Mutations in a minibinder against a Paludibaculum NusG-like protein

The binder covered a largely nonpolar surface on a NusG-like N-terminal domain-containing protein from Paludibaculum, formed by loops, a helix and a strand and rich in tryptophan and proline. All structures came from modelling, and the effects on binding were computed from them rather than measured.

Target sequence: MQQYPWHAIRTKPHQEQIVAEGLRAKGYEDFFPSYRSRRKWTDRIKFVDLPLFDGYVFVRFDPLKWVPIKSTPGVLQIVWGHISEAEIEGVRRLAAGNLTASPCPYLREGMTVRVRSGPLKGVSGVLDKVKNRYVLVLSVHLLQRSVQVEVDAESVEALT

Starting binder, 64 residues: DDWIADIVEEAKEDPENAENMIKAFIYYGLTKEQAKRLLEMLESSGYDDPKVIELLKEYLKKLQ

Predicted starting complex, target first:
């Protein structure tokens, strides 16, 4: 039996957590990924949790029964369109990791790789190089948003 | 049937998202009767986005 598809929900500013909790209280399977951001104060470093996809929460629901989603407080819009299971699972795996994950500029294409070892084993994405370091870039193409995590070149393999 | 009236209102509020919404309904199994009802309600409400109307008409033809 197929699960209902993932959809993106645009929320009011800073209401992603509230929307995710509201959807969960209604019995929906929600997904609101965050990352820990390092902030420098005048004399110390502080960590804060920020959305990986600012202004969005993901949720599975029957498209024909969308009204309870739209009526949830804090929801501005359902962003209709395709989001693959692989896109969500890749972000879930990345978000479960450590502080090296972060938003990055949207990357539509490039060298597709799969992680062959480590905590992200099996995740596929686009390999990119930033300041002599390799990153795995995962995208939710419907939203034109990407996230990245540092990887070792030896830990990935080309999918072509 | 009441959700169909809600669809008409949503399509008017967000016309650029409406085509993707209808495609999602079709993909997930909008029945012939539901599609006919939706088309009737869209047309009777004054909704005139040709992309959405044609999408439903093409879908109904495929269900013949």
């Amino acid at each position: 039996m197929q699960q209902y598809p993932w959809h993106a929900i645009r929320t009011k500013p800073h209401q992603e957590q509230i929307v995710a909790e509201g959807l969960r209280a209604k019995g929906y399977e929600d997904f609101f990924p965050s990352y820990r951001s390092r902030r420098k104060w005048t004399d110390r470093i502080k960590f804060v949790d920020l959305p990986l996809f600012d202004g969005y929460v993901f949720v599975r629901f029957d498209p024909l029964k969308w009204v309870p989603i739209k009526s949830t407080p804090g929801v501005l819009q359902i962003v209709w369109g395709h989001i693959s299971e692989a896109e969500i699972e890749g972000v879930r795996r990345l978000a479960a990791g450590n502080l090296t994950a972060s938003p990055c500029p949207y990357l539509r294409e490039g060298m597709t790789v799969r992680v062959r070892s480590g905590p992200l084993k099996g995740v596929s994405g686009v390999l990119d190089k930033v300041k002599n370091r390799y990153v795995l870039v995962l995208s939710v193409h419907l939203l034109q948003r990407s996230v990245q995590v540092e990887v070792d070149a030896e830990s990935v393999e080309a999918l072509t | 049937d009441d959700w169909i009236a809600d669809i008409v209102e949503e399509a008017k509020e967000d016309p650029e998202n409406a085509e993707n919404m209808i495609k999602a309904f079709i993909y997930y199994g909008l029945t012939k009767e539901q599609a006919k009802r939706l088309l009737e309600m869209l047309e009777s409400s004054g909704y005139d986005d040709p992309k959405v109307i044609e999408l439903l008409k093409e879908y109904l033809k495929k269900l013949q």

The binder's first helix lay against target Leu64, Trp66, Val67 and Lys70. Its second helix ran from target Trp80 across Pro63 and Leu64 to Tyr4 and Pro5. At each step, a script introduced mutations into the reference, meaning the best binder so far, initially the starting design. Mutations were carried forward only where a new reference is noted.

Step 1. Met21Tyr and Leu30Asn replaced a methionine resting on target Trp80 and a leucine grazing target Leu64. Predicted binding was much weaker. The variant could not be placed reliably, possibly because tyrosine crowded the tryptophan or asparagine removed useful nonpolar surface.

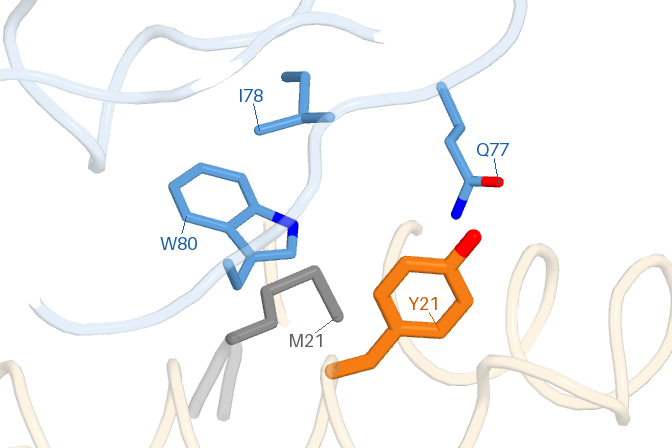
Met21Tyr is shown near target Gln77, Ile78 and Trp80, with the old side chain gray, the new one orange and target residues blue. Here and below, any dashes link polar atoms that lie close in one sampled model; the discussion ignores those that don't recur across predictions.

Step 2. Asn17Ile was paired with Phe25Met. Binder Asn17 had hydrogen-bonded to the target backbone at Ile78 and Trp80, while Phe25 contacted target Pro63, Leu64, Trp66 and Trp80. Predicted binding was essentially unchanged. Ile17 made only glancing contact, Met25 kept target Pro63 and Leu64, and binder Ile7, Glu10 and Asp14 lost interactions. New contacts from binder Met21 to target Trp66 and binder Tyr27 to target His82 may have compensated.

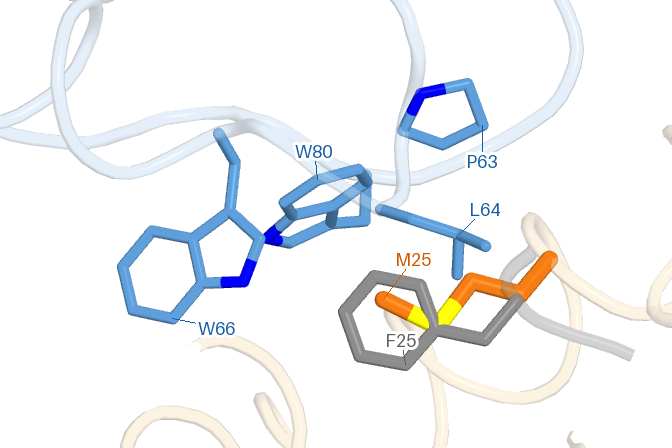
Phe25Met is shown with target Pro63, Leu64, Trp66 and Trp80.

Step 3. Met21Ser and Phe25Thr put small polar residues at positions that both touched target Trp80. The pair gave much weaker predicted binding. No dependable binding geometry emerged, plausibly because too little hydrophobic surface remained at the center of the interface.

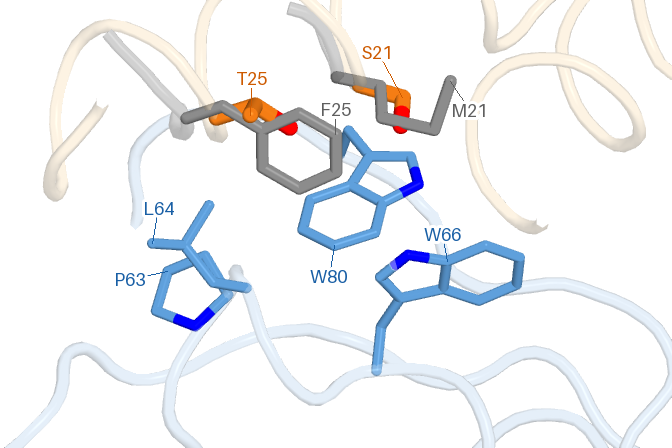
Phe25Thr and Met21Ser are overlaid on the reference pose near target Pro63, Leu64, Trp66 and Trp80.

Step 4. Phe25Pro and Tyr28Leu replaced the central phenylalanine and a tyrosine lying against target Tyr4, Pro5 and Pro63. Binding was predicted to be weaker. The binder's placement was uncertain; proline, which lacks a backbone amide hydrogen, may have disturbed the second helix.

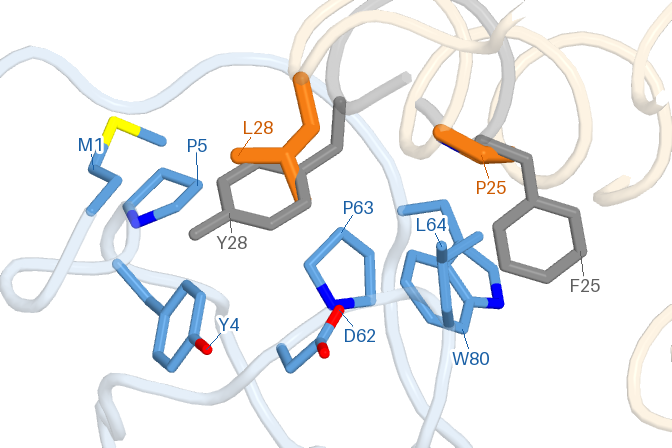
Tyr28Leu and Phe25Pro appear with target residues including Tyr4, Pro5, Pro63, Leu64 and Trp80.

Step 5. Asn20Asp and Met21Ile altered neighbors of target Trp80, whose backbone was hydrogen-bonded to binder Asn20. The result was weaker predicted binding, without a well-defined complex. Aspartate's inability to donate a side-chain hydrogen bond, or isoleucine's shorter reach, could have contributed.

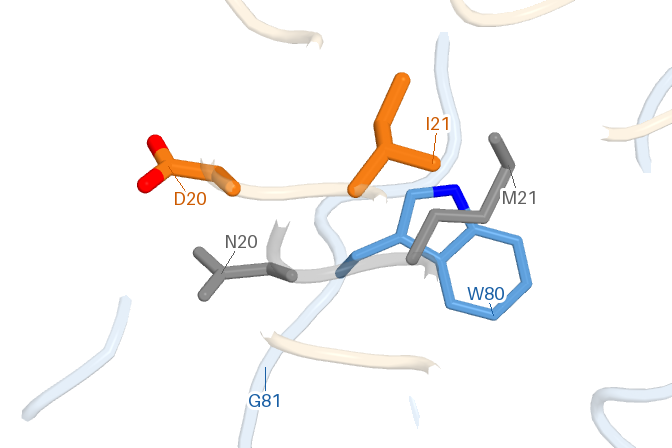
Asn20Asp and Met21Ile are shown beside target Trp80 and Gly81.

Step 6. Met21Ile, again facing target Trp80, was combined with Tyr28Phe, which removed the hydroxyl from the ring touching target Tyr4, Pro5 and Pro63. Predicted binding weakened, and no trustworthy contacts could be assigned. The recurrence of Met21Ile suggested that flexible methionine fitted better, although the mutation was never tested alone.

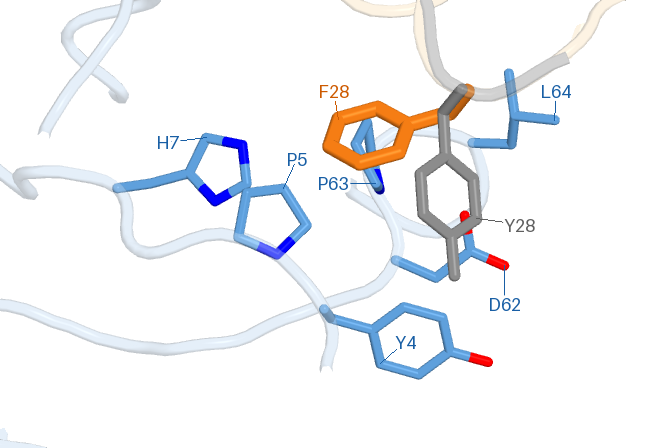
Tyr28Phe is overlaid on the reference pose near target Tyr4, Pro5 and Pro63.

Step 7. Asn17Leu and Phe25Val changed an asparagine bonded to the target backbone and the ring bridging target Trp66 and Trp80. Predicted binding became much weaker, with no settled orientation. Given the tolerance of similar mutations in step 2, short, branched valine probably filled the site less well than methionine.

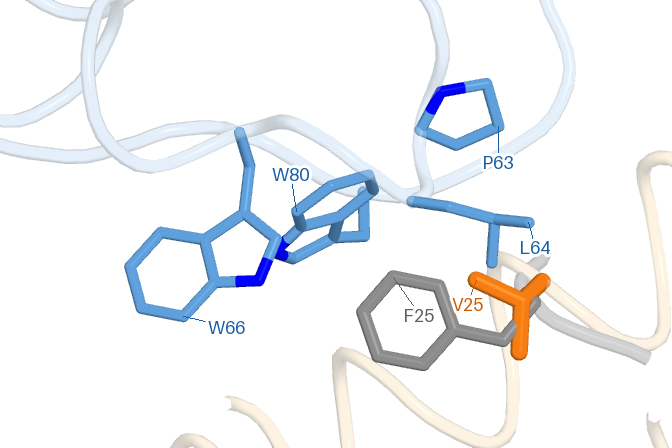
Phe25Val appears among target Pro63, Leu64, Trp66 and Trp80.

Step 8. Tyr28Ala removed the ring contacting target Tyr4, Pro5 and Pro63, and Glu58Asp shortened a fourth-helix residue with no consistent target contact. Predicted binding was much stronger, and the variant became the reference, carrying both mutations forward. Binder Ala28 sat against target Pro63 and Leu64, while binder Tyr27 now reached target Pro5. The small, helix-favoring alanine probably let the helix seat more snugly, though a contribution from Asp58 could not be excluded.

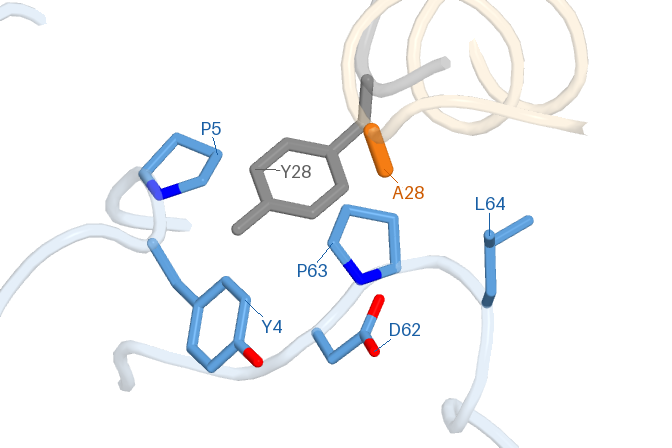
Tyr28Ala is shown with target Tyr4, Pro5, Asp62, Pro63 and Leu64.

Step 9. Glu13Trp and Ala28His enlarged a residue skimming target Lys70 and the alanine beside target Pro63 and Leu64. Much weaker binding was predicted. Trp13 found no steady partner, and His28 touched target Pro5 and Pro63. Binder Ala24, Tyr27 and Leu30 lost their respective contacts with target Pro63, Pro5 and Leu64, suggesting that histidine propped the helix away.

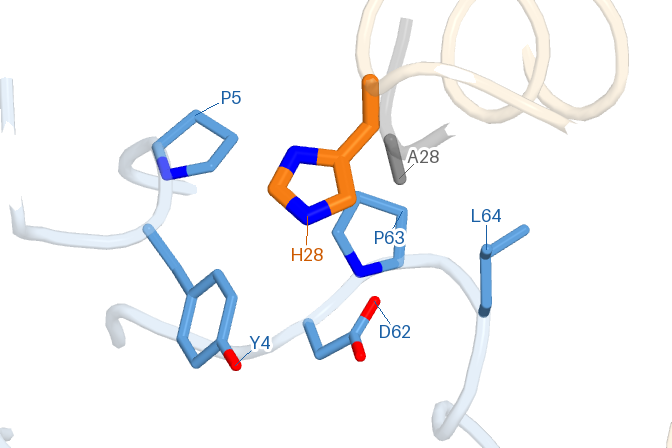
Ala28His is shown with target Tyr4, Pro5, Asp62, Pro63 and Leu64.

Step 10. Glu13Phe, at the fringe of target Lys70, accompanied Leu30Asn, at a loop position that now rested on target Leu64. Predicted binding was far weaker, and the complex was poorly defined. As in step 1, a polar residue may have been a poor partner for the target leucine.

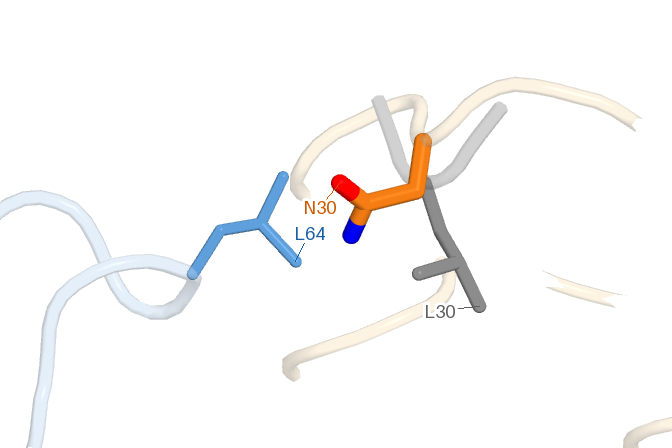
Leu30Asn is overlaid on the reference pose beside target Leu64.

Step 11. Phe25Ile replaced the ring spanning the target's central hydrophobic patch, and Lys62Ala changed a fourth-helix residue outside the interface. These mutations left predicted binding much weaker. Ile25 retained only target Leu64, binder Asn17 lost its hold on target Trp80, and binder Tyr27 left target Pro5. Isoleucine apparently could not cover the same area as the ring.

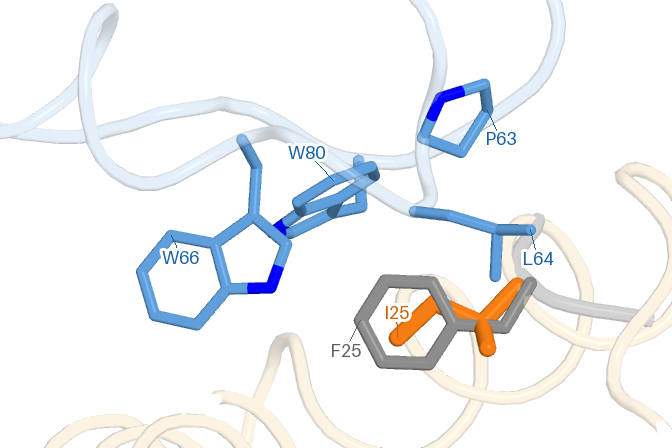
Phe25Ile appears among target Pro63, Leu64, Trp66 and Trp80.

Step 12. Asp6Ser and Ile7Lys changed first-helix residues that both leaned on target Trp66. Binding was predicted to be much weaker, and no reliable arrangement was found. A long, charged lysine may have been costly to bury beside the tryptophan.

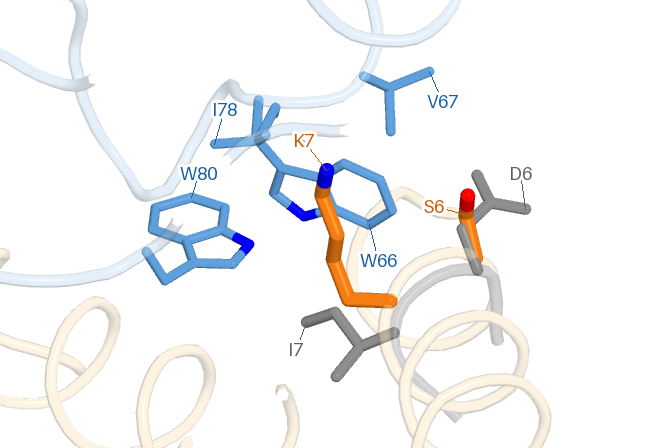
Asp6Ser and Ile7Lys are overlaid on the reference pose near target Trp66, Val67, Ile78 and Trp80.

Step 13. Phe25Met and Leu30Lys replaced residues that shared contact with target Leu64. Predicted binding was far weaker, with the binder's position unresolved. Because Met25 had been tolerated in step 2, the charge at position 30 was the likelier cause, although the surrounding sequences differed.

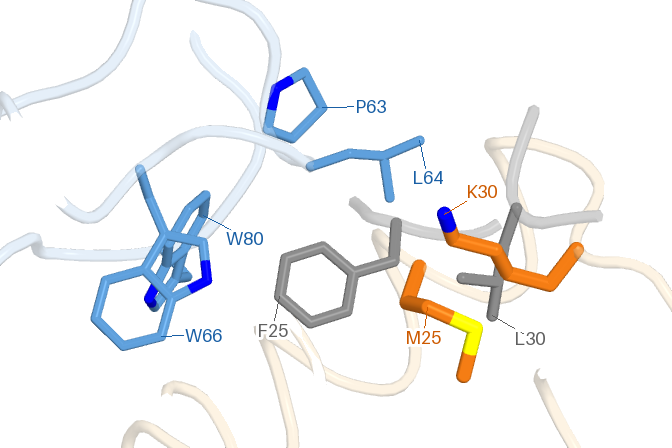
Phe25Met and Leu30Lys are shown with target Pro63, Leu64, Trp66 and Trp80.

Step 14. Glu10Phe replaced a glutamate that lay against target Trp66 and formed a salt bridge with target Lys70, while Ala28Ile added bulk beside target Pro63 and Leu64. Predicted binding weakened. Phe10 contacted target Trp80 instead, binder Phe25 lost that tryptophan, and Ile28 touched target Tyr4, Pro63 and Leu64. Either the missing salt bridge or the altered packing could have been responsible.

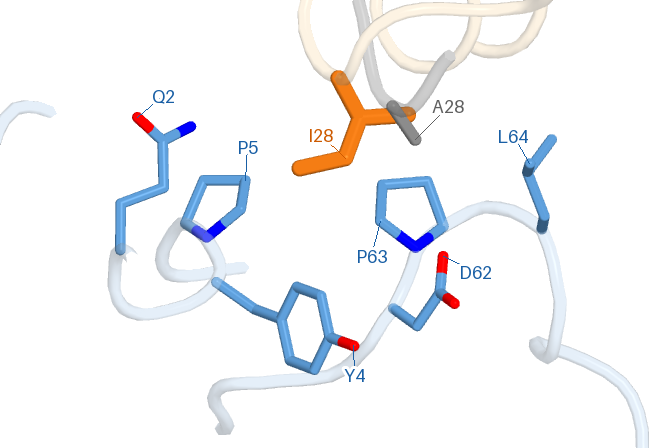
Ala28Ile appears with target residues including Tyr4, Pro63 and Leu64.

Step 15. Asp6Lys reversed a charge next to target Trp66, and Ala24Gly removed a methyl group touching target Pro63 and Trp80. Predicted binding stayed about level, so the reference was retained. Lys6 lay along target Trp66 and Val67, whereas Gly24 only brushed target Pro63. Both positions may have been tolerant, or opposing effects may have cancelled.

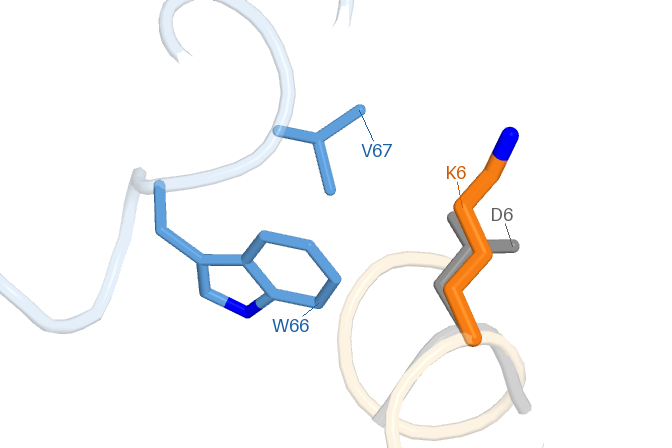
Asp6Lys is shown beside target Trp66 and Val67.

Step 16. Glu10Asp shortened the salt-bridge partner of target Lys70, and Phe25Tyr added a hydroxyl to the ring between the target tryptophans. The prediction was for much weaker binding, with no clear docking geometry. Aspartate may have fallen short of the lysine, and the hydroxyl may have suited its nonpolar surroundings poorly.

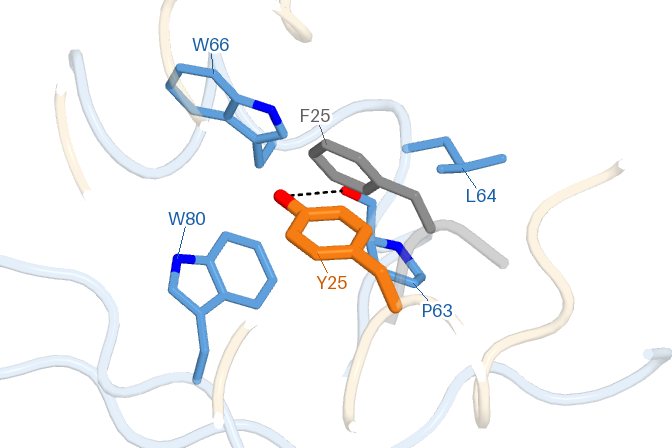
Phe25Tyr appears among target Pro63, Leu64, Trp66 and Trp80.

Step 17. Glu10Arg reversed the charge facing target Lys70, and Asn20Leu replaced the amide bonded to the backbone of target Trp80. Predicted binding was much weaker. The new contacts were uncertain, but charge repulsion and loss of the hydrogen bond were both plausible causes.

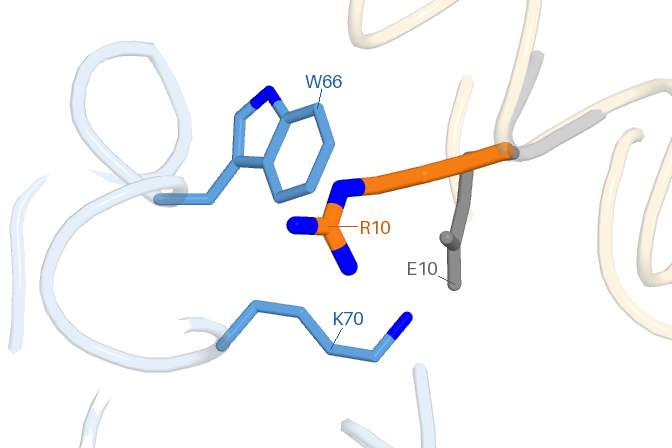
Glu10Arg is overlaid on the reference pose near target Trp66 and Lys70.

Step 18. Phe25Tyr, in the central hydrophobic patch, was combined with Leu30Ile, next to target Leu64. Weaker predicted binding followed. Both new residues touched that leucine, and Tyr25 hydrogen-bonded to target Trp66 but gave up target Pro63 and Trp80. Binder Met21 gained contact with target Trp66, while binder Ile7, Ala24 and Tyr27 lost contacts. The new bond apparently did not repay the disturbed packing.

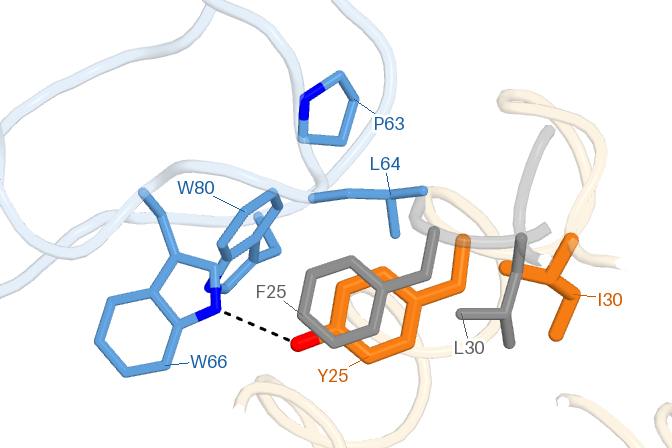
Phe25Tyr and Leu30Ile are shown with target Pro63, Leu64, Trp66 and Trp80.

Step 19. Ile7Thr placed a smaller, polar residue where isoleucine had touched target Trp66, and Lys36Gln changed a third-helix residue without steady target contact. Predicted binding was much stronger, making this variant the reference. Thr7 hydrogen-bonded to target Trp66, while binder Asn17 no longer rested on target Trp80. Threonine probably offered a partner for the indole NH without adding bulk, although its effect was not separated from that of Gln36.

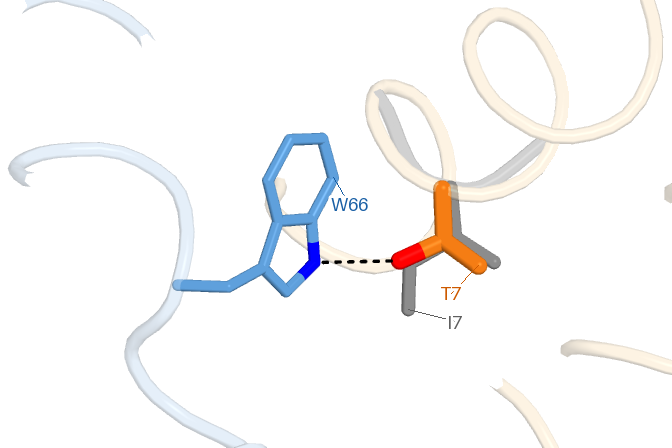
Ile7Thr is shown beside target Trp66.

The best design overall came from step 19 and carried Ile7Thr, Tyr28Ala, Lys36Gln and Glu58Asp. Its interface was modelled with confidence, and its predicted binding was much stronger than that of the starting binder.

Final binder: DDWIADTVEEAKEDPENAENMIKAFIYAGLTKEQAQRLLEMLESSGYDDPKVIELLKDYLKKLQ

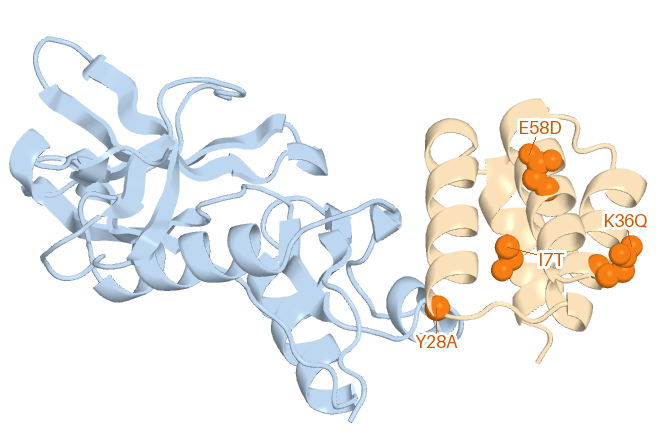
The whole final complex is shown with the target pale blue, the binder pale orange and side chains that differ from the start as orange spheres.

Against this target, the predictions favored a close-fitting hydrophobic face over target Pro63, Leu64, Trp66 and Trp80. Binder Phe25 formed its center, supported by flexible Met21 on target Trp80 and nonpolar Leu30 on target Leu64. A small residue was preferred at binder position 28, with neighboring Tyr27 covering target Pro5. The favored polar partners were a small hydroxyl-bearing residue at binder position 7 for target Trp66, glutamate at 10 for target Lys70, and asparagine at 20 for the backbone of target Trp80.

The predictions disfavored variants with beta-branched residues, proline or tyrosine at binder position 25, bulk at 28, polar or charged residues at 30, lysine at 7, or replacements for Glu10, Asn20 and Met21. Because mutations always came in pairs, each of these positional preferences remained an inference.